# Mutations in a minibinder against PaaY

The binder covers a surface of the phenylacetic acid degradation protein PaaY, from Thermaceae, where aromatic loop residues lie near a strand bearing aliphatic side chains and an arginine. The starting design, a 93-residue minibinder, meets it through its first and third helices.

Target sequence: MAVYRLDEHTPRIHPTAFVAPNAVVVGQAEIAENASVWFGAVVPPGMEIPDGMLAIGIPAKVRGPVEPPRNAEHYVALSRRYLAHLAPIAPLGRYQLTLRGQDALNPFSDLHLQLKRSEAEALTALRSVAEGRAADISTEMLQTLLREGLIRAV

Starting binder sequence: SSEDEEENEEIYNEALAGMLSQLRQLAEANGWSEEKFQRNARFIRRKYAKAYRSTGGDINAALGKMHKLMMALFALVRGEISREEFEEVARQV

The two are predicted to dock like this:
């Protein structure tokens, strides 16, 4: 979620409320107990979302009651972590080597020799992907392999 | 009434757009191919239509079901639940 202070006013969001990760909440907005702010909604300054109500849209409108998720505190914590740490998330699905990634595993290529000297852990990880064991690789390493063009998601 | 049906359609479309926009952000953050994004988008559309039908056109109830599904999807992508746990949530939708 994106929470914006307007001047010296910050939103008041009850701990049991759900605010979607891509929602925007601005200024003196108040989001009450068990209220929900839908995906993509923009809650303008001064809007109040009552207990148990769902707000949707741009600008957000109250659309009626909704049963909140059973573990609202968990979802609030997850939303805060997502926004505070835009850390790489392990991509869903499978990976395969690109042509560049395959060349990196060729022990006589310049790329292989370069990686062996400077990033030997990347070669180990790349072999794991080639062998279908991407689950053994940290999220950070998978993102590195993706950024360097050595693997792609399938 | 026809006015209620038009309001439901508007809410339906706004809510879908929000979910797909969120899915696009997730896809970009995780390096998904366009094909992988579209597979997941079709999955969300199918489950939403099923949720809407299964609740007899009660848009708020359908949105409640989709809320749980979207949060399970985020938890799956972040590695906080297994694929089996995700599929259990998806079956209830």

All structures are models, and every statement about binding rests on computation rather than measurement. Each trial mutates the parent, the best design so far, and is compared with it.

## Trial 1: phenylalanine in place of Gln22

This mutation in the binder's first helix is predicted to be advantageous and is carried forward. Glutamine lies against target Pro21, Asn22 and Phe39 and hydrogen-bonds to the Asn22 backbone. Phenylalanine gives up that bond but keeps these neighbors, and its ring probably suits the nonpolar proline and phenylalanine better.

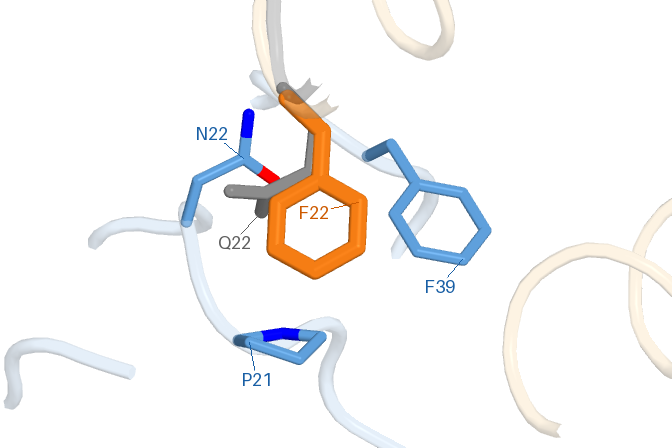
Phenylalanine in place of Gln22 beside target Pro21, Asn22 and Phe39, with the old side chain gray, the new one orange and target residues blue. Throughout, dashed lines are the polar contacts of just the one model drawn; the description keeps to bonds found in a majority of the models.

## Trial 2: lysine in place of Glu14

Computed binding goes down with lysine at this first-helix position. The parent's glutamate forms a salt bridge with target Arg63. Lysine turns that pairing into a likely repulsion between positive charges, and the pose shifts.

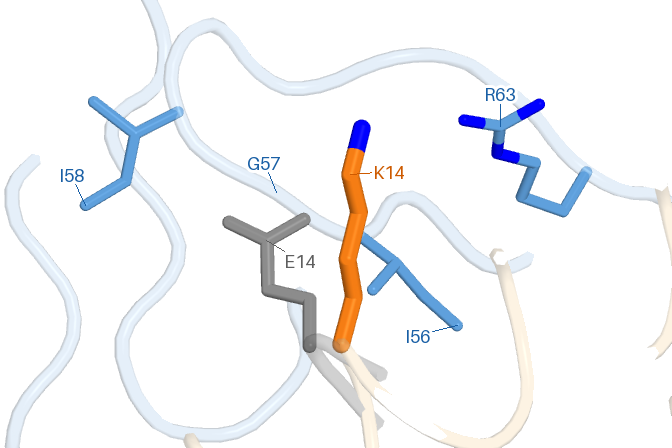
Lysine in place of Glu14, with target Ile56, Gly57, Ile58 and Arg63.

## Trial 3: glutamate in place of Gln25, lysine in place of Glu80

The pair is predicted to be tolerated, with no gain to displace the parent. Either residue at binder position 25 only grazes target Asn22, and loop position 80 makes no lasting contact with either charge.

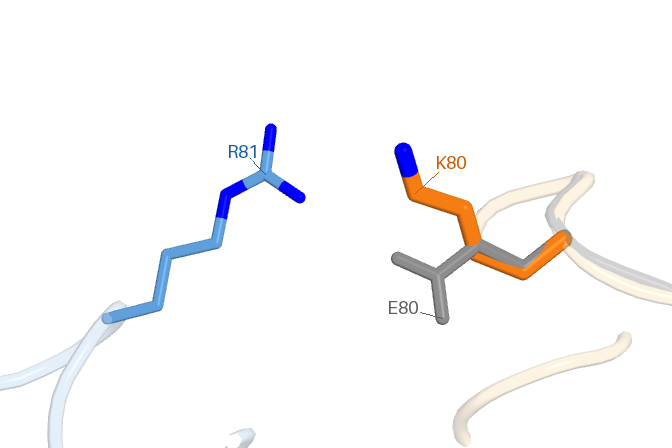
Lysine in place of Glu80, with target Arg81.

## Trial 4: methionine in place of Glu14

The methionine variant is predicted to bind worse. It trades the salt bridge with target Arg63 for nonpolar contact with Ile56. Since neutral and positive replacements both fall short, the negative charge itself appears valuable.

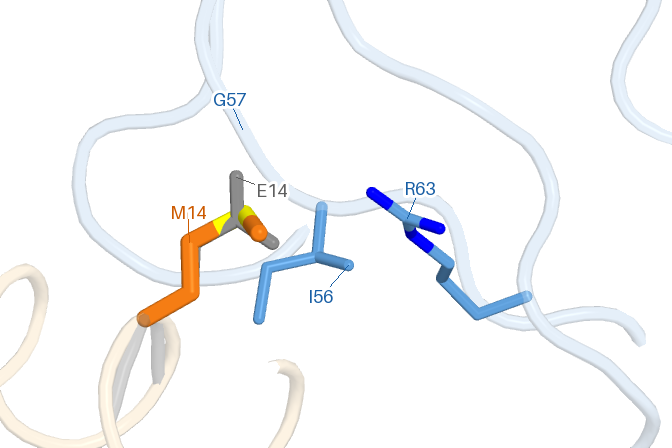
Methionine in place of Glu14, with target Ile56, Gly57 and Arg63.

## Trial 5: arginine in place of Leu63, asparagine in place of Gly64

Together these third-helix mutations are predicted to be damaging. The arginine keeps leucine's contacts with target Trp38 and Leu54, reaches Ile56 and hydrogen-bonds to the backbone of the target's Arg63. The asparagine fits against target Val66 and Glu67, which glycine only brushes, and bonds to the Glu67 backbone. Placing a charge among nonpolar residues may outweigh these additions, but neither mutation is tested alone.

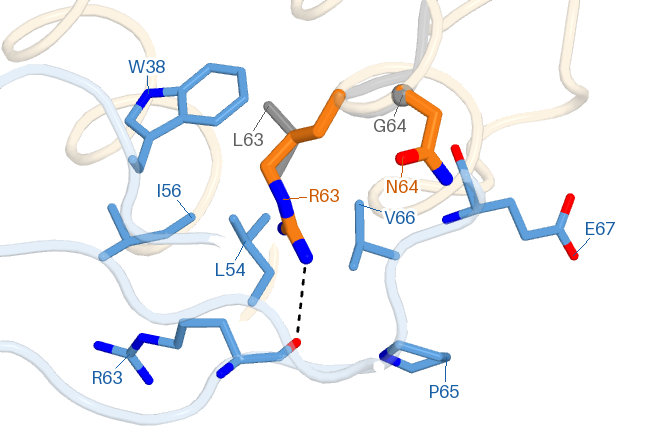
Arginine and asparagine in place of Leu63 and Gly64, with target Trp38, Leu54, Ile56, Arg63 and Pro65 through Glu67.

## Trial 6: asparagine in place of Met19

With asparagine here in the first helix, computed binding goes down. Both side chains touch target Trp38, but a short polar amide is probably a poorer partner for the indole ring. The pose shifts, and binder Met71 loses contact with target Phe39.

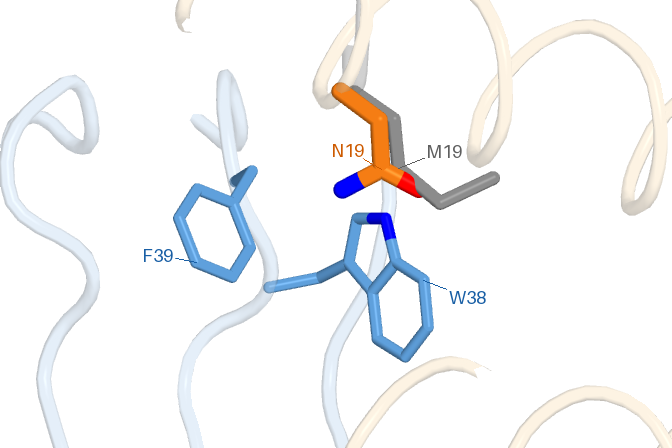
Asparagine in place of Met19, with target Trp38 and Phe39.

## Trial 7: glutamate in place of Gln25

Alone, this mutation leaves predicted binding about level, and the parent stays. Both residues merely skim target Asn22, so the added charge seems to have little to act on.

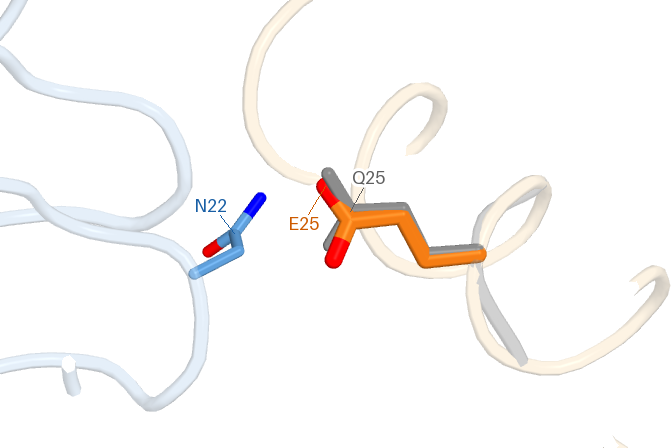
Glutamate in place of Gln25, with target Asn22.

## Trial 8: tyrosine in place of Ala15

This first-helix mutation is predicted to be severely damaging. The parent's alanine sits against target Trp38 and hydrogen-bonds to it through the backbone. The tyrosine variant cannot be placed reliably on the target, plausibly because the ring has no room.

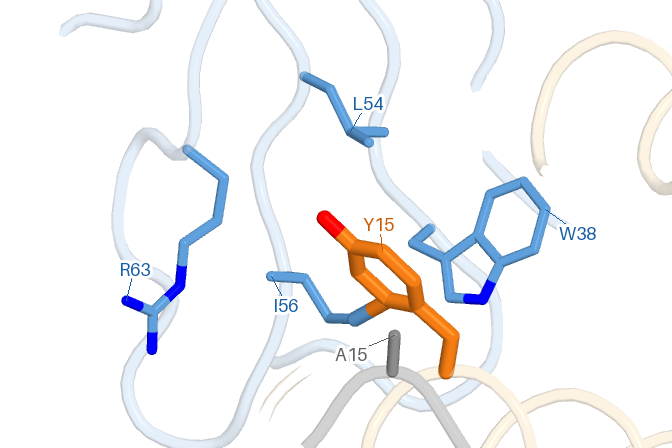
Tyrosine in place of Ala15, with target Trp38, Leu54, Ile56 and Arg63.

## Trial 9: asparagine in place of His67, glutamine in place of Phe74

These third-helix mutations are predicted to be tolerated, and the parent is retained. Asparagine preserves histidine's contacts with target Phe18 and Trp38 and adds Pro69, while glutamine largely gives up phenylalanine's contact with Pro21. The effects may be small or may cancel.

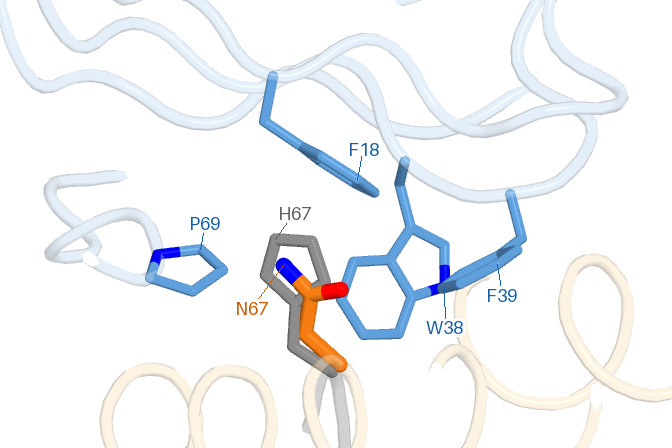
Asparagine in place of His67, with target Phe18, Trp38, Phe39 and Pro69.

## Trial 10: valine in place of Ile11, tyrosine in place of Phe22

The double mutant is predicted to bind better and becomes the parent. Valine, like isoleucine, rests on target Arg63, and tyrosine keeps Pro21 and Phe39 but loses Asn22. As the pose shifts, binder Glu7 gains a salt bridge with Arg63 and binder Gly18 a backbone hydrogen bond to Asn22. The benefit may be indirect, and this trial cannot assign it to either mutation.

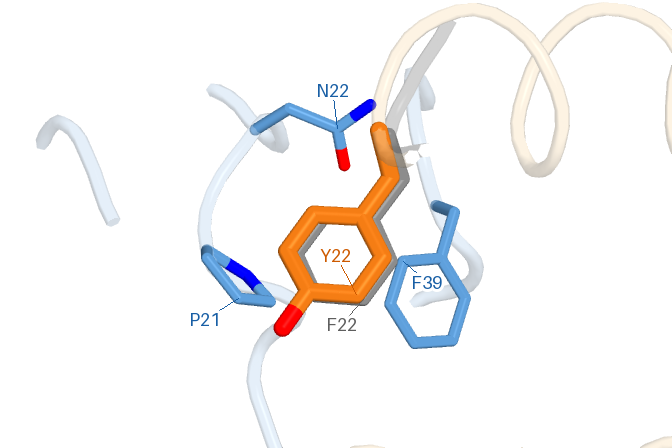
Tyrosine in place of Phe22, with target Pro21, Asn22 and Phe39.

## Trial 11: lysine in place of Glu85

Reversing this charge in the binder's fourth helix is predicted to be damaging. Glutamate has no stable target partner, and lysine only just reaches target Tyr75. The pose shifts, but the contacts do not explain the loss.

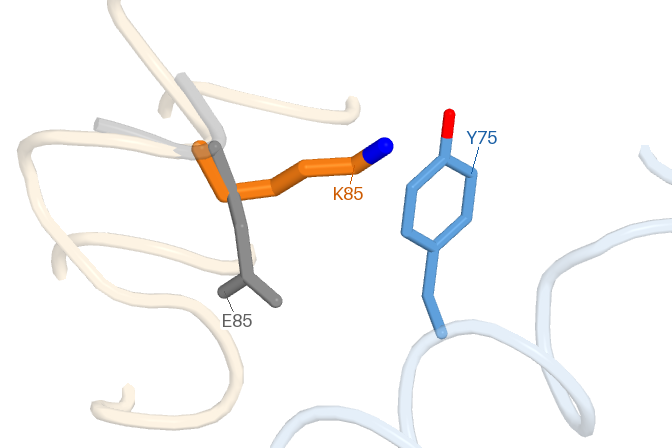
Lysine in place of Glu85, with target Tyr75.

## Trial 12: arginine in place of His67

Computed binding goes up, and arginine is carried forward. In this parent, histidine hydrogen-bonds to target Ser36 and touches Trp38, Val66 and Pro69. Arginine retains all but Val66, adds Phe18, bonds to the backbone of target Glu67 and Pro68, and forms a salt bridge with Glu73. Its length and charged tip appear to suit a site with nonpolar walls and polar partners beyond.

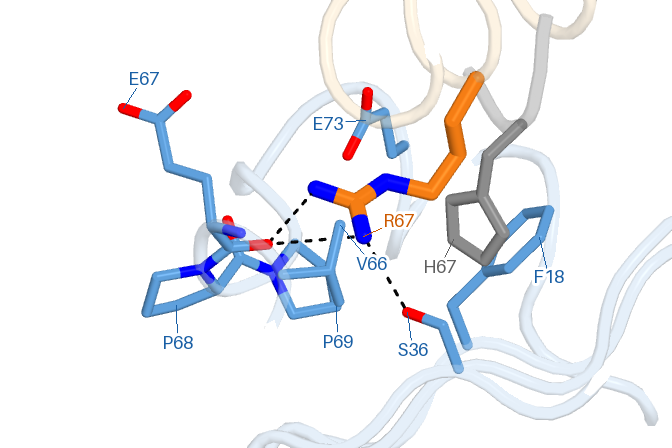
Arginine in place of His67, with target Phe18, Ser36, Val66 through Pro69, and Glu73.

## Trial 13: phenylalanine in place of Tyr22

Predicted binding is essentially unchanged, so the parent keeps tyrosine. Both rings contact target Pro21, Asn22 and Phe39, although binder Gly18 loses its hydrogen bond to Asn22. The hydroxyl seems dispensable, which hints that Val11 contributes to the gain in trial 10, though the parent has since changed.

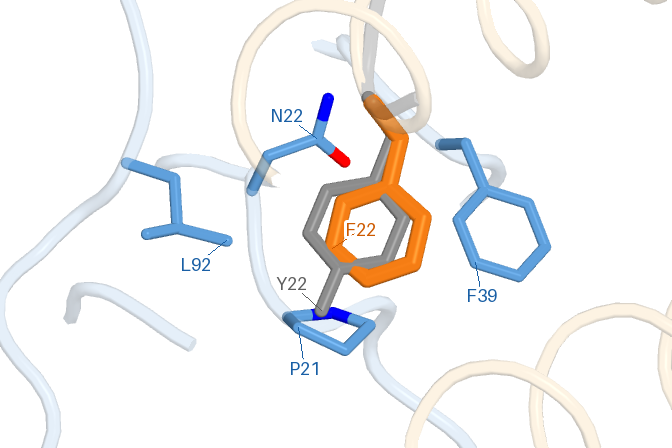
Phenylalanine in place of Tyr22, with target Pro21, Asn22, Phe39 and Leu92.

## Trial 14: phenylalanine in place of Met19

This variant is predicted to bind far worse. The ring touches target Trp38 and Phe39, as methionine does, but the pose shifts. Binder Ala15 loses its hydrogen bond to Trp38 and binder Leu63 its contact with target Leu54, suggesting that a rigid, bulky group unseats the neighboring residues.

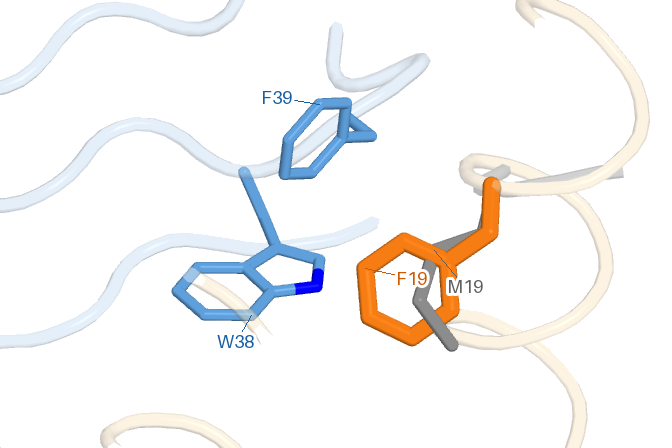
Phenylalanine in place of Met19, with target Trp38 and Phe39.

## Trial 15: valine in place of Ala15

Computed binding goes down with valine. It keeps alanine's contact and backbone hydrogen bond with target Trp38 and adds Ile56, so lost contacts are not the explanation. Taken with the tyrosine result, this suggests a tight space, and valine's branching also suits a helix less well.

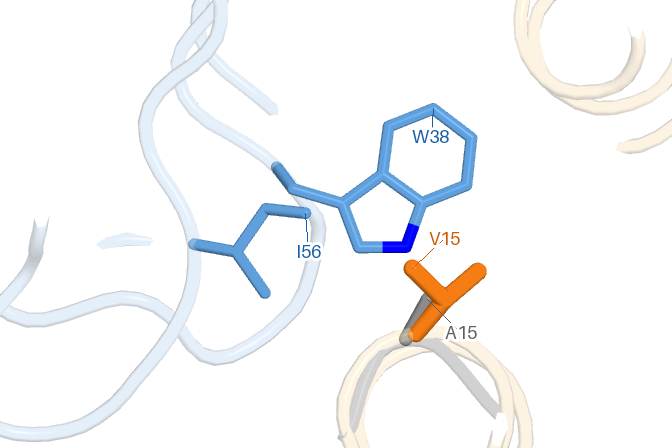
Valine in place of Ala15, with target Trp38 and Ile56.

## Trial 16: leucine in place of Met19

Leucine is predicted to be tolerated, and the parent is unchanged. It reproduces methionine's contacts with target Trp38 and Phe39. Set beside asparagine and phenylalanine, it points to a preference for a medium-sized, nonaromatic hydrophobic residue.

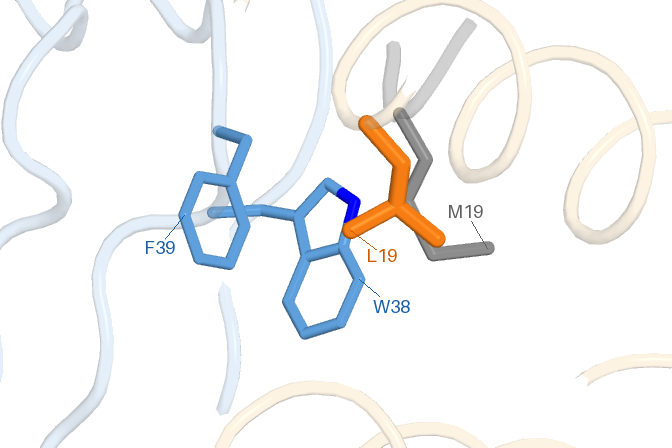
Leucine in place of Met19, with target Trp38 and Phe39.

## Trial 17: tryptophan in place of Val11, leucine in place of Arg67

The combination is predicted to bind worse. Tryptophan adds target Ile56 to valine's contact with Arg63. Leucine keeps target Phe18, Trp38 and Pro69 and gains Phe39, but forfeits arginine's hydrogen bonds and salt bridge. That loss is a plausible cause, although the tryptophan may share responsibility.

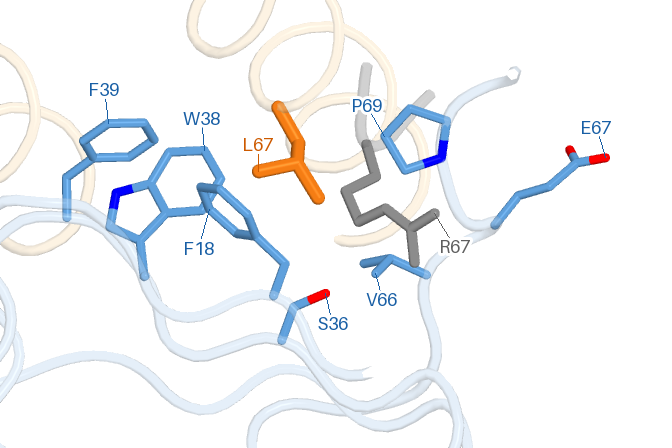
Leucine in place of Arg67, with target Phe18, Ser36, Trp38, Phe39, Val66, Glu67 and Pro69.

## The final design

The best design comes from trial 12 and differs from the start by Val11, Tyr22 and Arg67. It is predicted to bind far better than the starting binder, with a confidently modelled interface.

Final binder sequence: SSEDEEENEEVYNEALAGMLSYLRQLAEANGWSEEKFQRNARFIRRKYAKAYRSTGGDINAALGKMRKLMMALFALVRGEISREEFEEVARQV

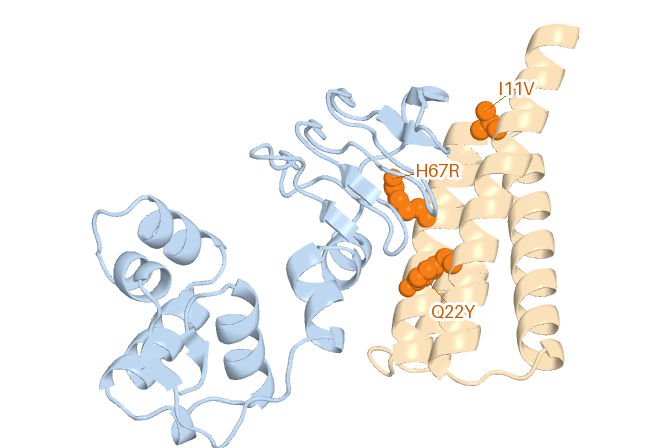
The final complex, with the target pale blue, the binder pale orange and side chains that differ from the start as orange spheres.

## What the target asks of a binder

The predictions favor a close nonpolar fit around target Trp38 and Phe39: alanine at binder position 15, methionine or leucine at 19, and an aromatic ring at 22 that also covers target Pro21. Binder Leu63, Met70 and Met71 complete this patch in the model.

Around it, the predictions favor complementary charges. Binder Glu14 pairs with target Arg63, alongside Glu7 and Val11, while binder Arg67 reaches target Ser36, Glu73 and the loop backbone. Positions 25 and 80 appear permissive.

The mutations to avoid, by these predictions, are larger residues at 15, asparagine or phenylalanine at 19, loss of the negative charge at 14 and, for unclear reasons, lysine at 85. Arg63 with Asn64, and Trp11 with Leu67, are disfavored as binder pairs despite the contacts they add.